A tyrosine on one of the target's helices presents its ring to two loops of a nanobody, CDR1 and CDR3. The target is an XRE family transcriptional regulator from an unclassified Butyricicoccus, or possibly one domain of it. All structures and outcomes here come from computation, and none from the lab.

Target: MNNRVLDEFNRYYGEKNSNLRCSALLIALNKIIYENHFNQQSFCAETFLSKHVYDNITCYRSENYQFKTLAAFFIAANVTLNEAENLFHEAGYYLNHSTMHSVIRFALEKHLTLYEADELLFEKTGKHFFTFQKNNS

Starting nanobody: QVKLEESGGGLVQAGRSLRLSCAASEHLSGVLLMGWFRQAPGKERESVAVIPALSGSTSYADSVKGRFTISRDNAKKTLYLQMNSLKPEDTAVYYCAALLLTSGFYDSWGQGTQVTVSS

Co-folded model of the target and the binder:
């Protein structure tokens, strides 16, 4: 057996096959949280996502996130379009040419707020996409 | 770049304890995740214990739960592994590792410290 090849496989896939999760997606999401200086409270306030989403990310508990969860996070965290497309792909999504995905791309490209992105989505589709608790702050 | 150095390994009898230390050359800001790994002769390297920087919520391999405790002292820039109730199957080279903001993988590793548990 080629020990070098085995060592490379084990370094990458051994960590994924242990009881300790460390996926490329989770690493990137934690990096975004760190760089934006989010804590649980500010994460929830800025993204309108639950504290459980924050906990799942920072405790490395889950790689499975809904598309709208990631979209809200990336827009609120001001992630670049290029990085967001890569991370959507890592999460198992592909941004196509639909109106919804085009608005998401535009929001990331132009640094819209979540409110602005959702209003544009409503304008173009007739439906609100993101769920807000009504905070007038 | 963070330089890591393990210490505290040795030869011990089964049932006894050891405490491993991992000293960092620089402040640990920018570290997302730290952990202890081990590799026994002829076997694959495996995760032992991990501590995320943001949450501090420790995780352990099933084989060591209840016996090993990972901890961190940020002021001393040191990661610890308290290993109690040692068994012969814990015999391995133990490595500490850090995952930095600048990489997508564990890219800072110590040289390793040998732990040998005799029955």
């Amino acid at each position: 057996m080629n020990n070098r090849v085995l060592d490379e496989f084990n370094r990458y896939y051994g960590e994924k096959n242990s009881n300790l999760r460390c996926s490329a997606l989770l690493i990137a999401l934690n990096k975004i949280i760190y760089e934006n200086h989010f804590n649980q409270q500010s994460f929830c306030a800025e993204t309108f996502l639950s504290k459980h989403v924050y906990d799942n990310i920072t405790c490395y508990r889950s790689e499975n996130y809904q598309f709208k969860t990631l979209a809200a996070f990336f827009i609120a965290a001001n992630v670049t379009l290029n990085e967001a497309e890569n991370l959507f792909h890592e999460a198992g999504y592909y941004l196509n040419h639909s109106t919804m995905h085009s608005v998401i791309r535009f929001a990331l490209e132009k640094h819209l707020t979540l409110y602005e992105a959702d209003e544009l989505l409503f304008e173009k589709t007739g439906k609100h996409f993101f769920t807000f608790q009504k905070n007038n702050s | 770049q963070v330089k890591l150095e393990e210490s505290g390994g040795g030869l011990v009898q089964a049932g006894r304890s050891l405490r491993l230390s991992c000293a960092a050359s620089e402040h640990l800001s920018g570290v997302l995740l730290m952990g202890w790994f081990r590799q026994a002769p002829g076997k694959e390297r495996e995760s032992v214990a991990v501590i995320p920087a943001l949450s501090g919520s420790t995780s352990y391999a099933d084989s060591v739960k209840g016996r090993f405790t990972i901890s961190r002292d940020n002021a001393k820039k040191t990661l610890y592994l308290q290993m109690n109730s040692l068994k012969p199957e814990d015999t391995a080279v133990y490595y500490c590792a850090a995952l930095l903001l600048t990489s997508g993988f564990y890219d800072s590793w110590g040289q390793g410290t040998q732990v040998t548990v005799s029955s």

Numbering runs sequentially along each chain, with no antibody scheme. Substitutions are always in the binder, and the starting nanobody is the first running best.

Round 1 tries L99F in CDR3, where the leucine rests on the target's Ile27. The flag on L99F is a predicted affinity loss. The variant has no reliable pose, and a rigid ring may fit against isoleucine less well than a branched chain does.

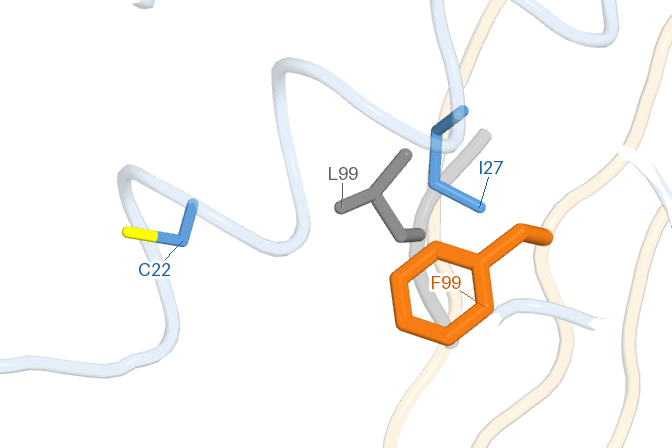
L99F near the target's Cys22 and Ile27, with the old side chain gray, the new one orange and target residues blue. Only one of the repeated predictions is pictured each time, with dashes for its possible hydrogen bonds; only those that persist from model to model count as bonds in the text.

Round 2 pairs S57F and T58L in CDR2. The serine touches the target's Cys59, while the threonine has no steady contact. With both, the binder ends up binding worse in the model. Its placement is uncertain, and this round cannot separate the two substitutions.

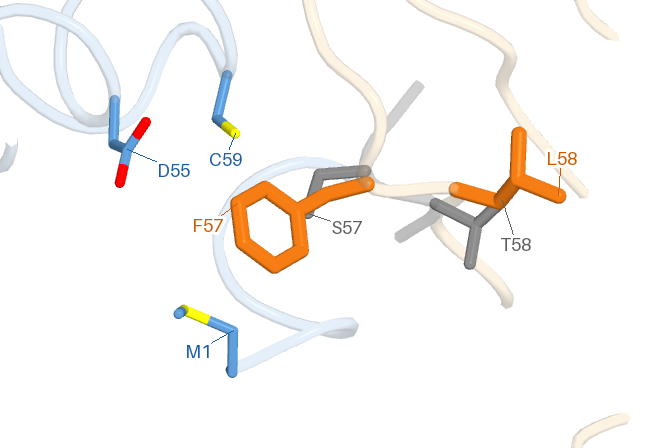
S57F and T58L with the target's Met1, Asp55 and Cys59.

Round 3 makes L32F in CDR1, replacing a leucine that lies against the target's Lys31 and Tyr34. This variant of the running best is a weaker predicted binder. No dependable pose emerges, perhaps because the space between those side chains is too tight for a ring.

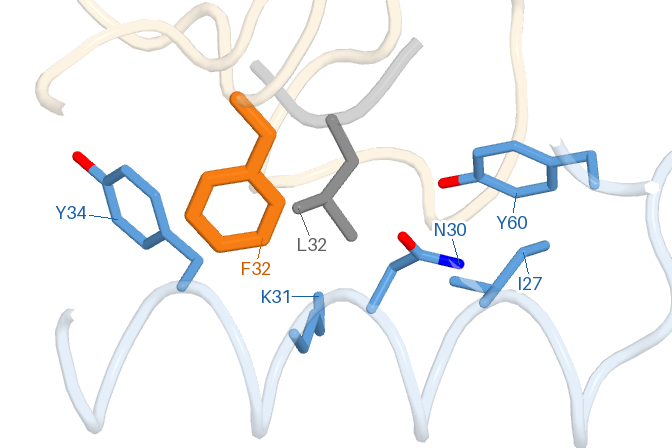
L32F with target residues including Asn30, Lys31 and Tyr34.

Round 4 tests A53V at a CDR2 alanine with no steady hold on the target. A53V improves predicted binding and joins the running best. The pose shifts, but the valine makes no lasting contact either, so direct packing does not explain the gain.

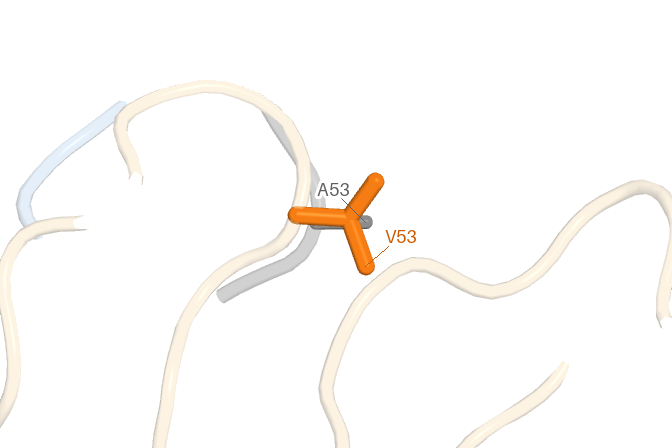
A53V, with no target residue close enough to draw.

Round 5 introduces P52D, replacing a CDR2 proline that sits against the target's Tyr60. The flag here is a large predicted affinity loss. The model cannot place the binder with confidence. Proline offers a nonpolar ring and restrains the backbone, and aspartate likely sacrifices both benefits while adding a charge.

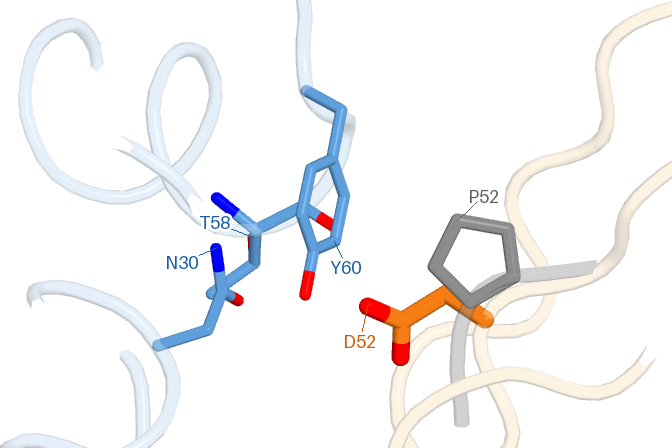
P52D laid onto the earlier design's pose, with the target's Asn30, Thr58 and Tyr60.

Round 6 applies L33A to the CDR1 leucine touching the target's Cys22 and Tyr60. The binder ends up with far worse predicted binding. No firm pose remains, and alanine is probably too short to reach across that surface.

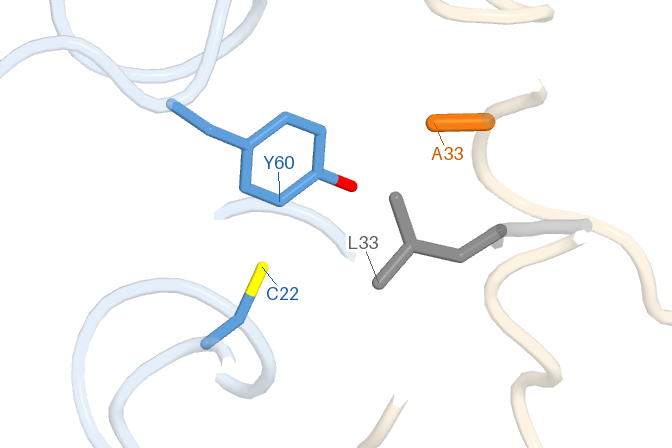
L33A with the target's Cys22 and Tyr60.

Round 7 puts L99E at the leucine facing the target's Ile27. This variant is expected to be a much weaker binder than the running best. Its pose is unresolved. A carboxylate is costly to bury against hydrocarbon, so the position seems sensitive to polarity as well as shape.

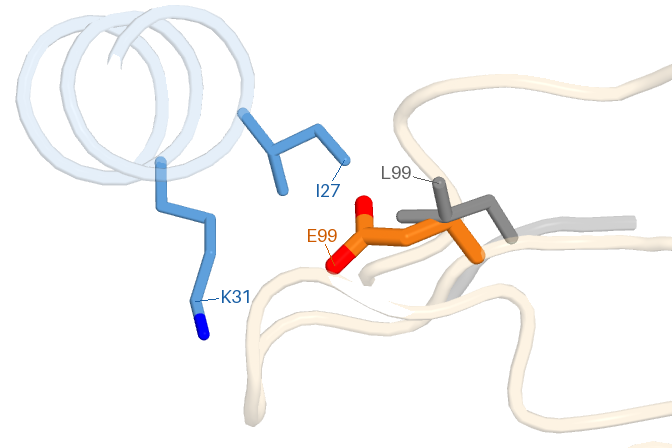
L99E with the target's Ile27 and Lys31.

Round 8 combines L33V and L99W, at the leucines covering the target's Cys22 and Tyr60, and its Ile27, respectively. The pair sharply weakens predicted binding and leaves no trustworthy pose. Valine shortens one contact residue and tryptophan enlarges the other, so either or both could be responsible.

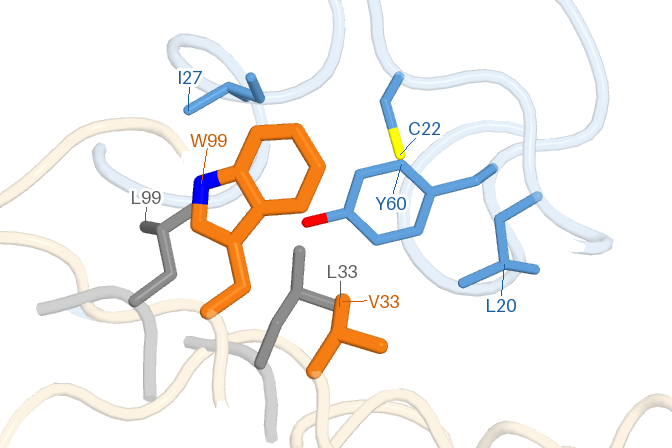
L33V and L99W with the target's Leu20, Cys22, Ile27 and Tyr60.

Round 9 tries P52V at the proline on the target's Tyr60. The flag on P52V is a steep drop in computed affinity. The binder has no settled placement. Since valine is nonpolar and similar in size, proline's ring shape or backbone restraint seems to matter beyond hydrophobicity.

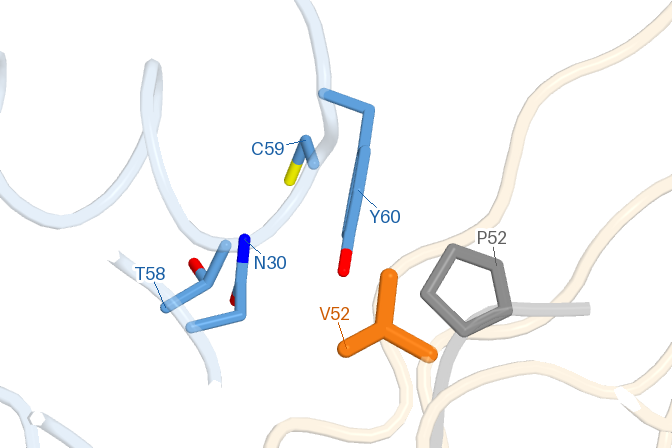
P52V with the target's Asn30, Thr58, Cys59 and Tyr60.

Round 10 makes S29A and V31T in CDR1, where both original residues just graze the target's Tyr34. As for this pair, modelled binding ends up worse. Neither new residue keeps a steady contact, and the pose moves. The binder's Pro52 picks up the target's Cys59, but its Gly30 loses a backbone hydrogen bond to the target's Tyr34 and its Val50 leaves the target's Leu20. Those losses plausibly outweigh the added contact.

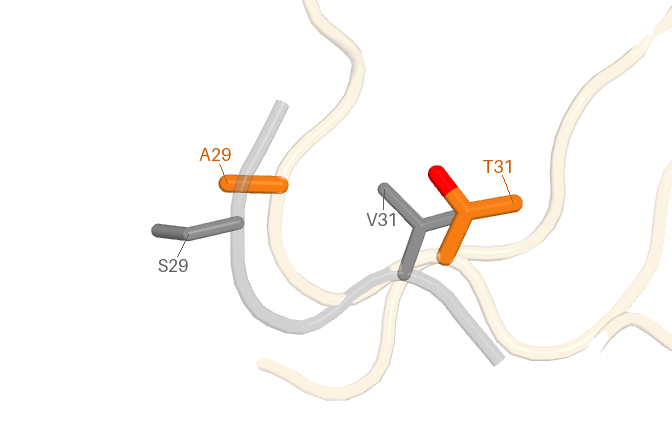
S29A and V31T, with no target residue close enough to draw.

Round 11 couples S29V with P52S. The serine brushes the target's Tyr34, and the proline leans on its Tyr60. The double variant is a far weaker predicted binder, with no reliable pose. Losing the proline could be enough, given rounds 5 and 9, though S29V may contribute.

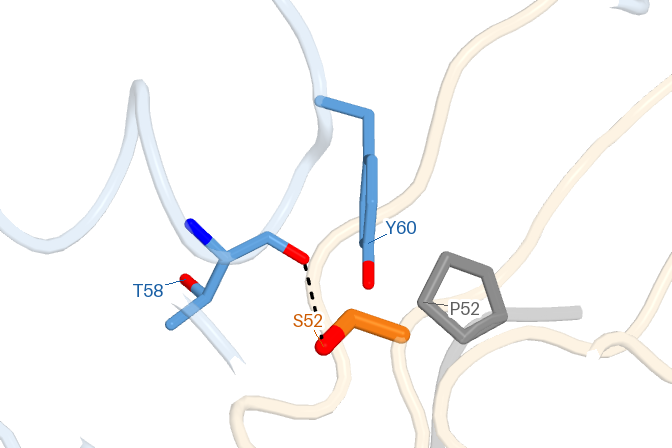
P52S with the target's Thr58 and Tyr60.

Round 12 tests L54R at a CDR2 leucine nestled among the target's Asn30, Ile33 and Thr58. L54R greatly weakens predicted binding. The model finds no convincing placement, probably because a long, charged side chain fits poorly in this uncharged hollow.

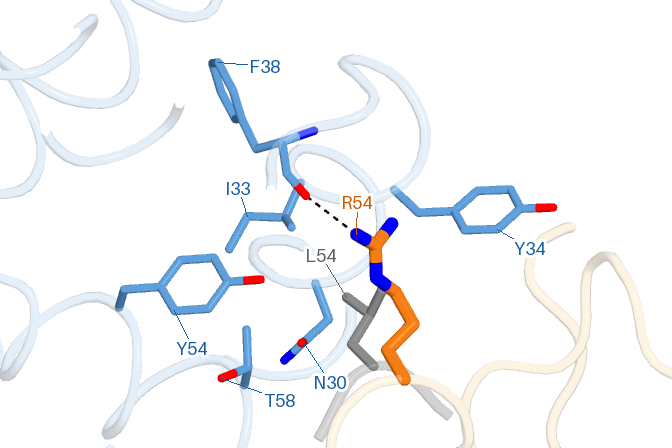
L54R with target residues including Asn30, Ile33, Tyr34 and Thr58.

Round 13 tries L54F at the same leucine, between the target's Asn30, Ile33 and Thr58. The flag is a large loss of predicted affinity. The pose is again uncertain. Phenylalanine keeps the position nonpolar, so limited room is a likely explanation shared with arginine.

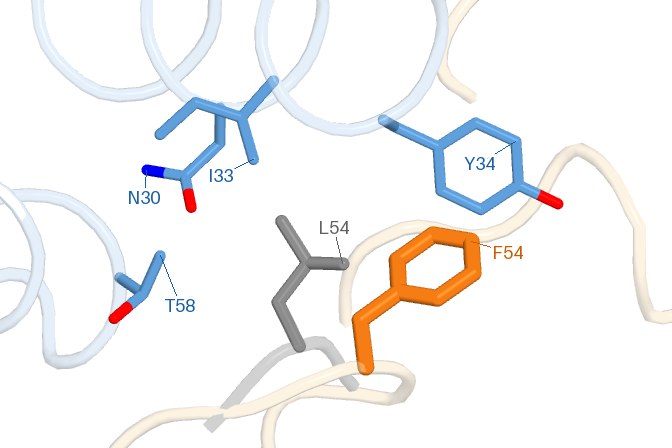
L54F laid onto the earlier design's pose, with the target's Asn30, Ile33, Tyr34 and Thr58.

Round 14 makes S55Q in CDR2. The serine hydrogen-bonds to the backbone of the target's Thr58 and touches both that residue and Cys59. The binder ends up binding far worse in the prediction. No clear pose survives. Glutamine can also form hydrogen bonds, but its amide probably overshoots a backbone that the short hydroxyl reaches neatly.

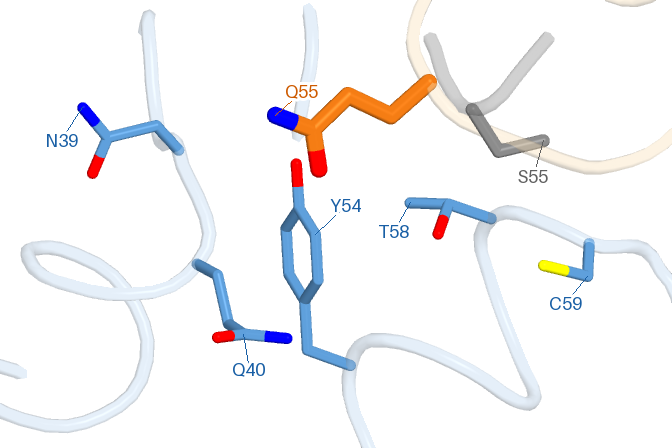
S55Q laid onto the earlier design's pose, with target residues including Tyr54, Thr58 and Cys59.

Round 15 introduces L100F at a CDR3 leucine that makes no regular contact with the target. This variant is a stronger predicted binder and becomes the running best. The pose shifts, yet the phenylalanine has no steady contact. Any benefit is presumably indirect, perhaps through the positioning of the binder's neighboring Leu99 and Leu101.

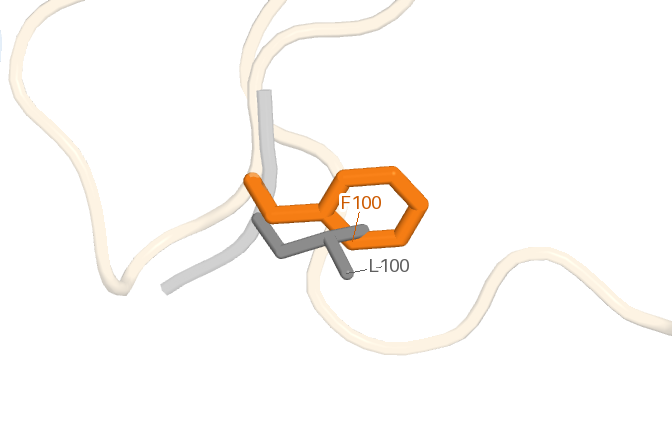
L100F, with no target residue close enough to draw.

Round 16 tests T58L alone, at the binder threonine that lacks a steady target contact. T58L severely weakens predicted binding, and the pose is lost. Contacts do not explain this, although the β-branched threonine may support the shape of CDR2. The result makes T58L a suspect in round 2.

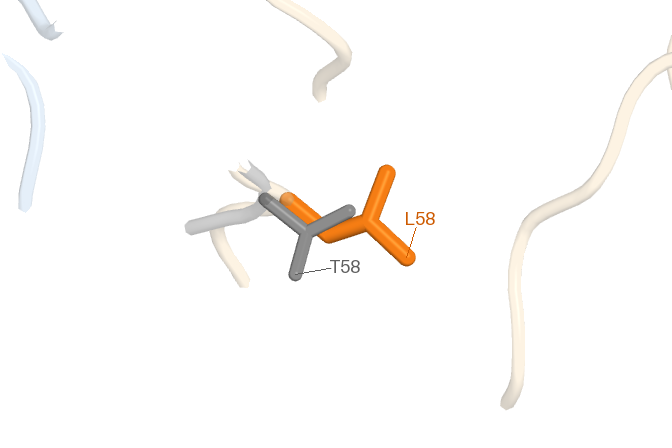
T58L, with no target residue close enough to draw.

Round 17 combines M34L and S57F. The CDR1 methionine has no lasting contact, and the CDR2 serine touches the target's Cys59. The flag on this pair is a predicted affinity gain, and both enter the running best. The leucine makes no steady contact, while the phenylalanine lies on the target's Cys59. An aromatic ring suits a sulfur-bearing neighbor, but neither substitution is tested alone, so the credit cannot be assigned.

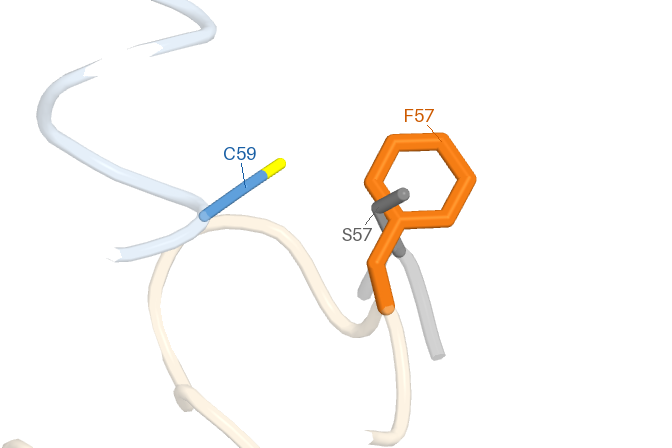
S57F with the target's Cys59.

The best design overall carries M34L, A53V, S57F and L100F. It has a confidently modelled interface and is predicted to bind far better than the start.

Final nanobody: QVKLEESGGGLVQAGRSLRLSCAASEHLSGVLLLGWFRQAPGKERESVAVIPVLSGFTSYADSVKGRFTISRDNAKKTLYLQMNSLKPEDTAVYYCAALFLTSGFYDSWGQGTQVTVSS

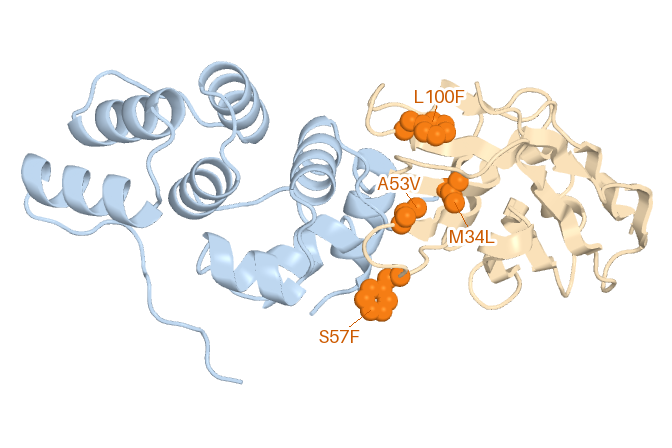
The whole final complex, with the target pale blue, the binder pale orange and side chains that differ from the start as orange spheres.

For this target, the predictions favor closely fitted nonpolar side chains. The binder's Leu32 and Leu101 both meet the target's Lys31 and Tyr34, its Leu99 covers the target's Ile27, and its Leu54 fits among the target's Asn30, Ile33, Tyr34 and Thr58. The binder's Leu33 and Pro52 share the target's Tyr60, and its Val50, Pro52 and Ser59 touch the target's Leu20. Two hydrogen bonds complete the fit, from the binder's Gly30 backbone to the target's Tyr34 and from its short Ser55 to the target's Thr58 backbone.

In the binder, the predictions argue against aromatic rings at 32, 54 and 99, charges at 52, 54 and 99, shortening Leu33, lengthening Ser55, replacing Pro52 and putting leucine at 58. The favored substitutions lie around this core: valine at 53 and phenylalanine at 100, neither in steady contact, and leucine at 34 together with a phenylalanine at 57 facing the target's Cys59.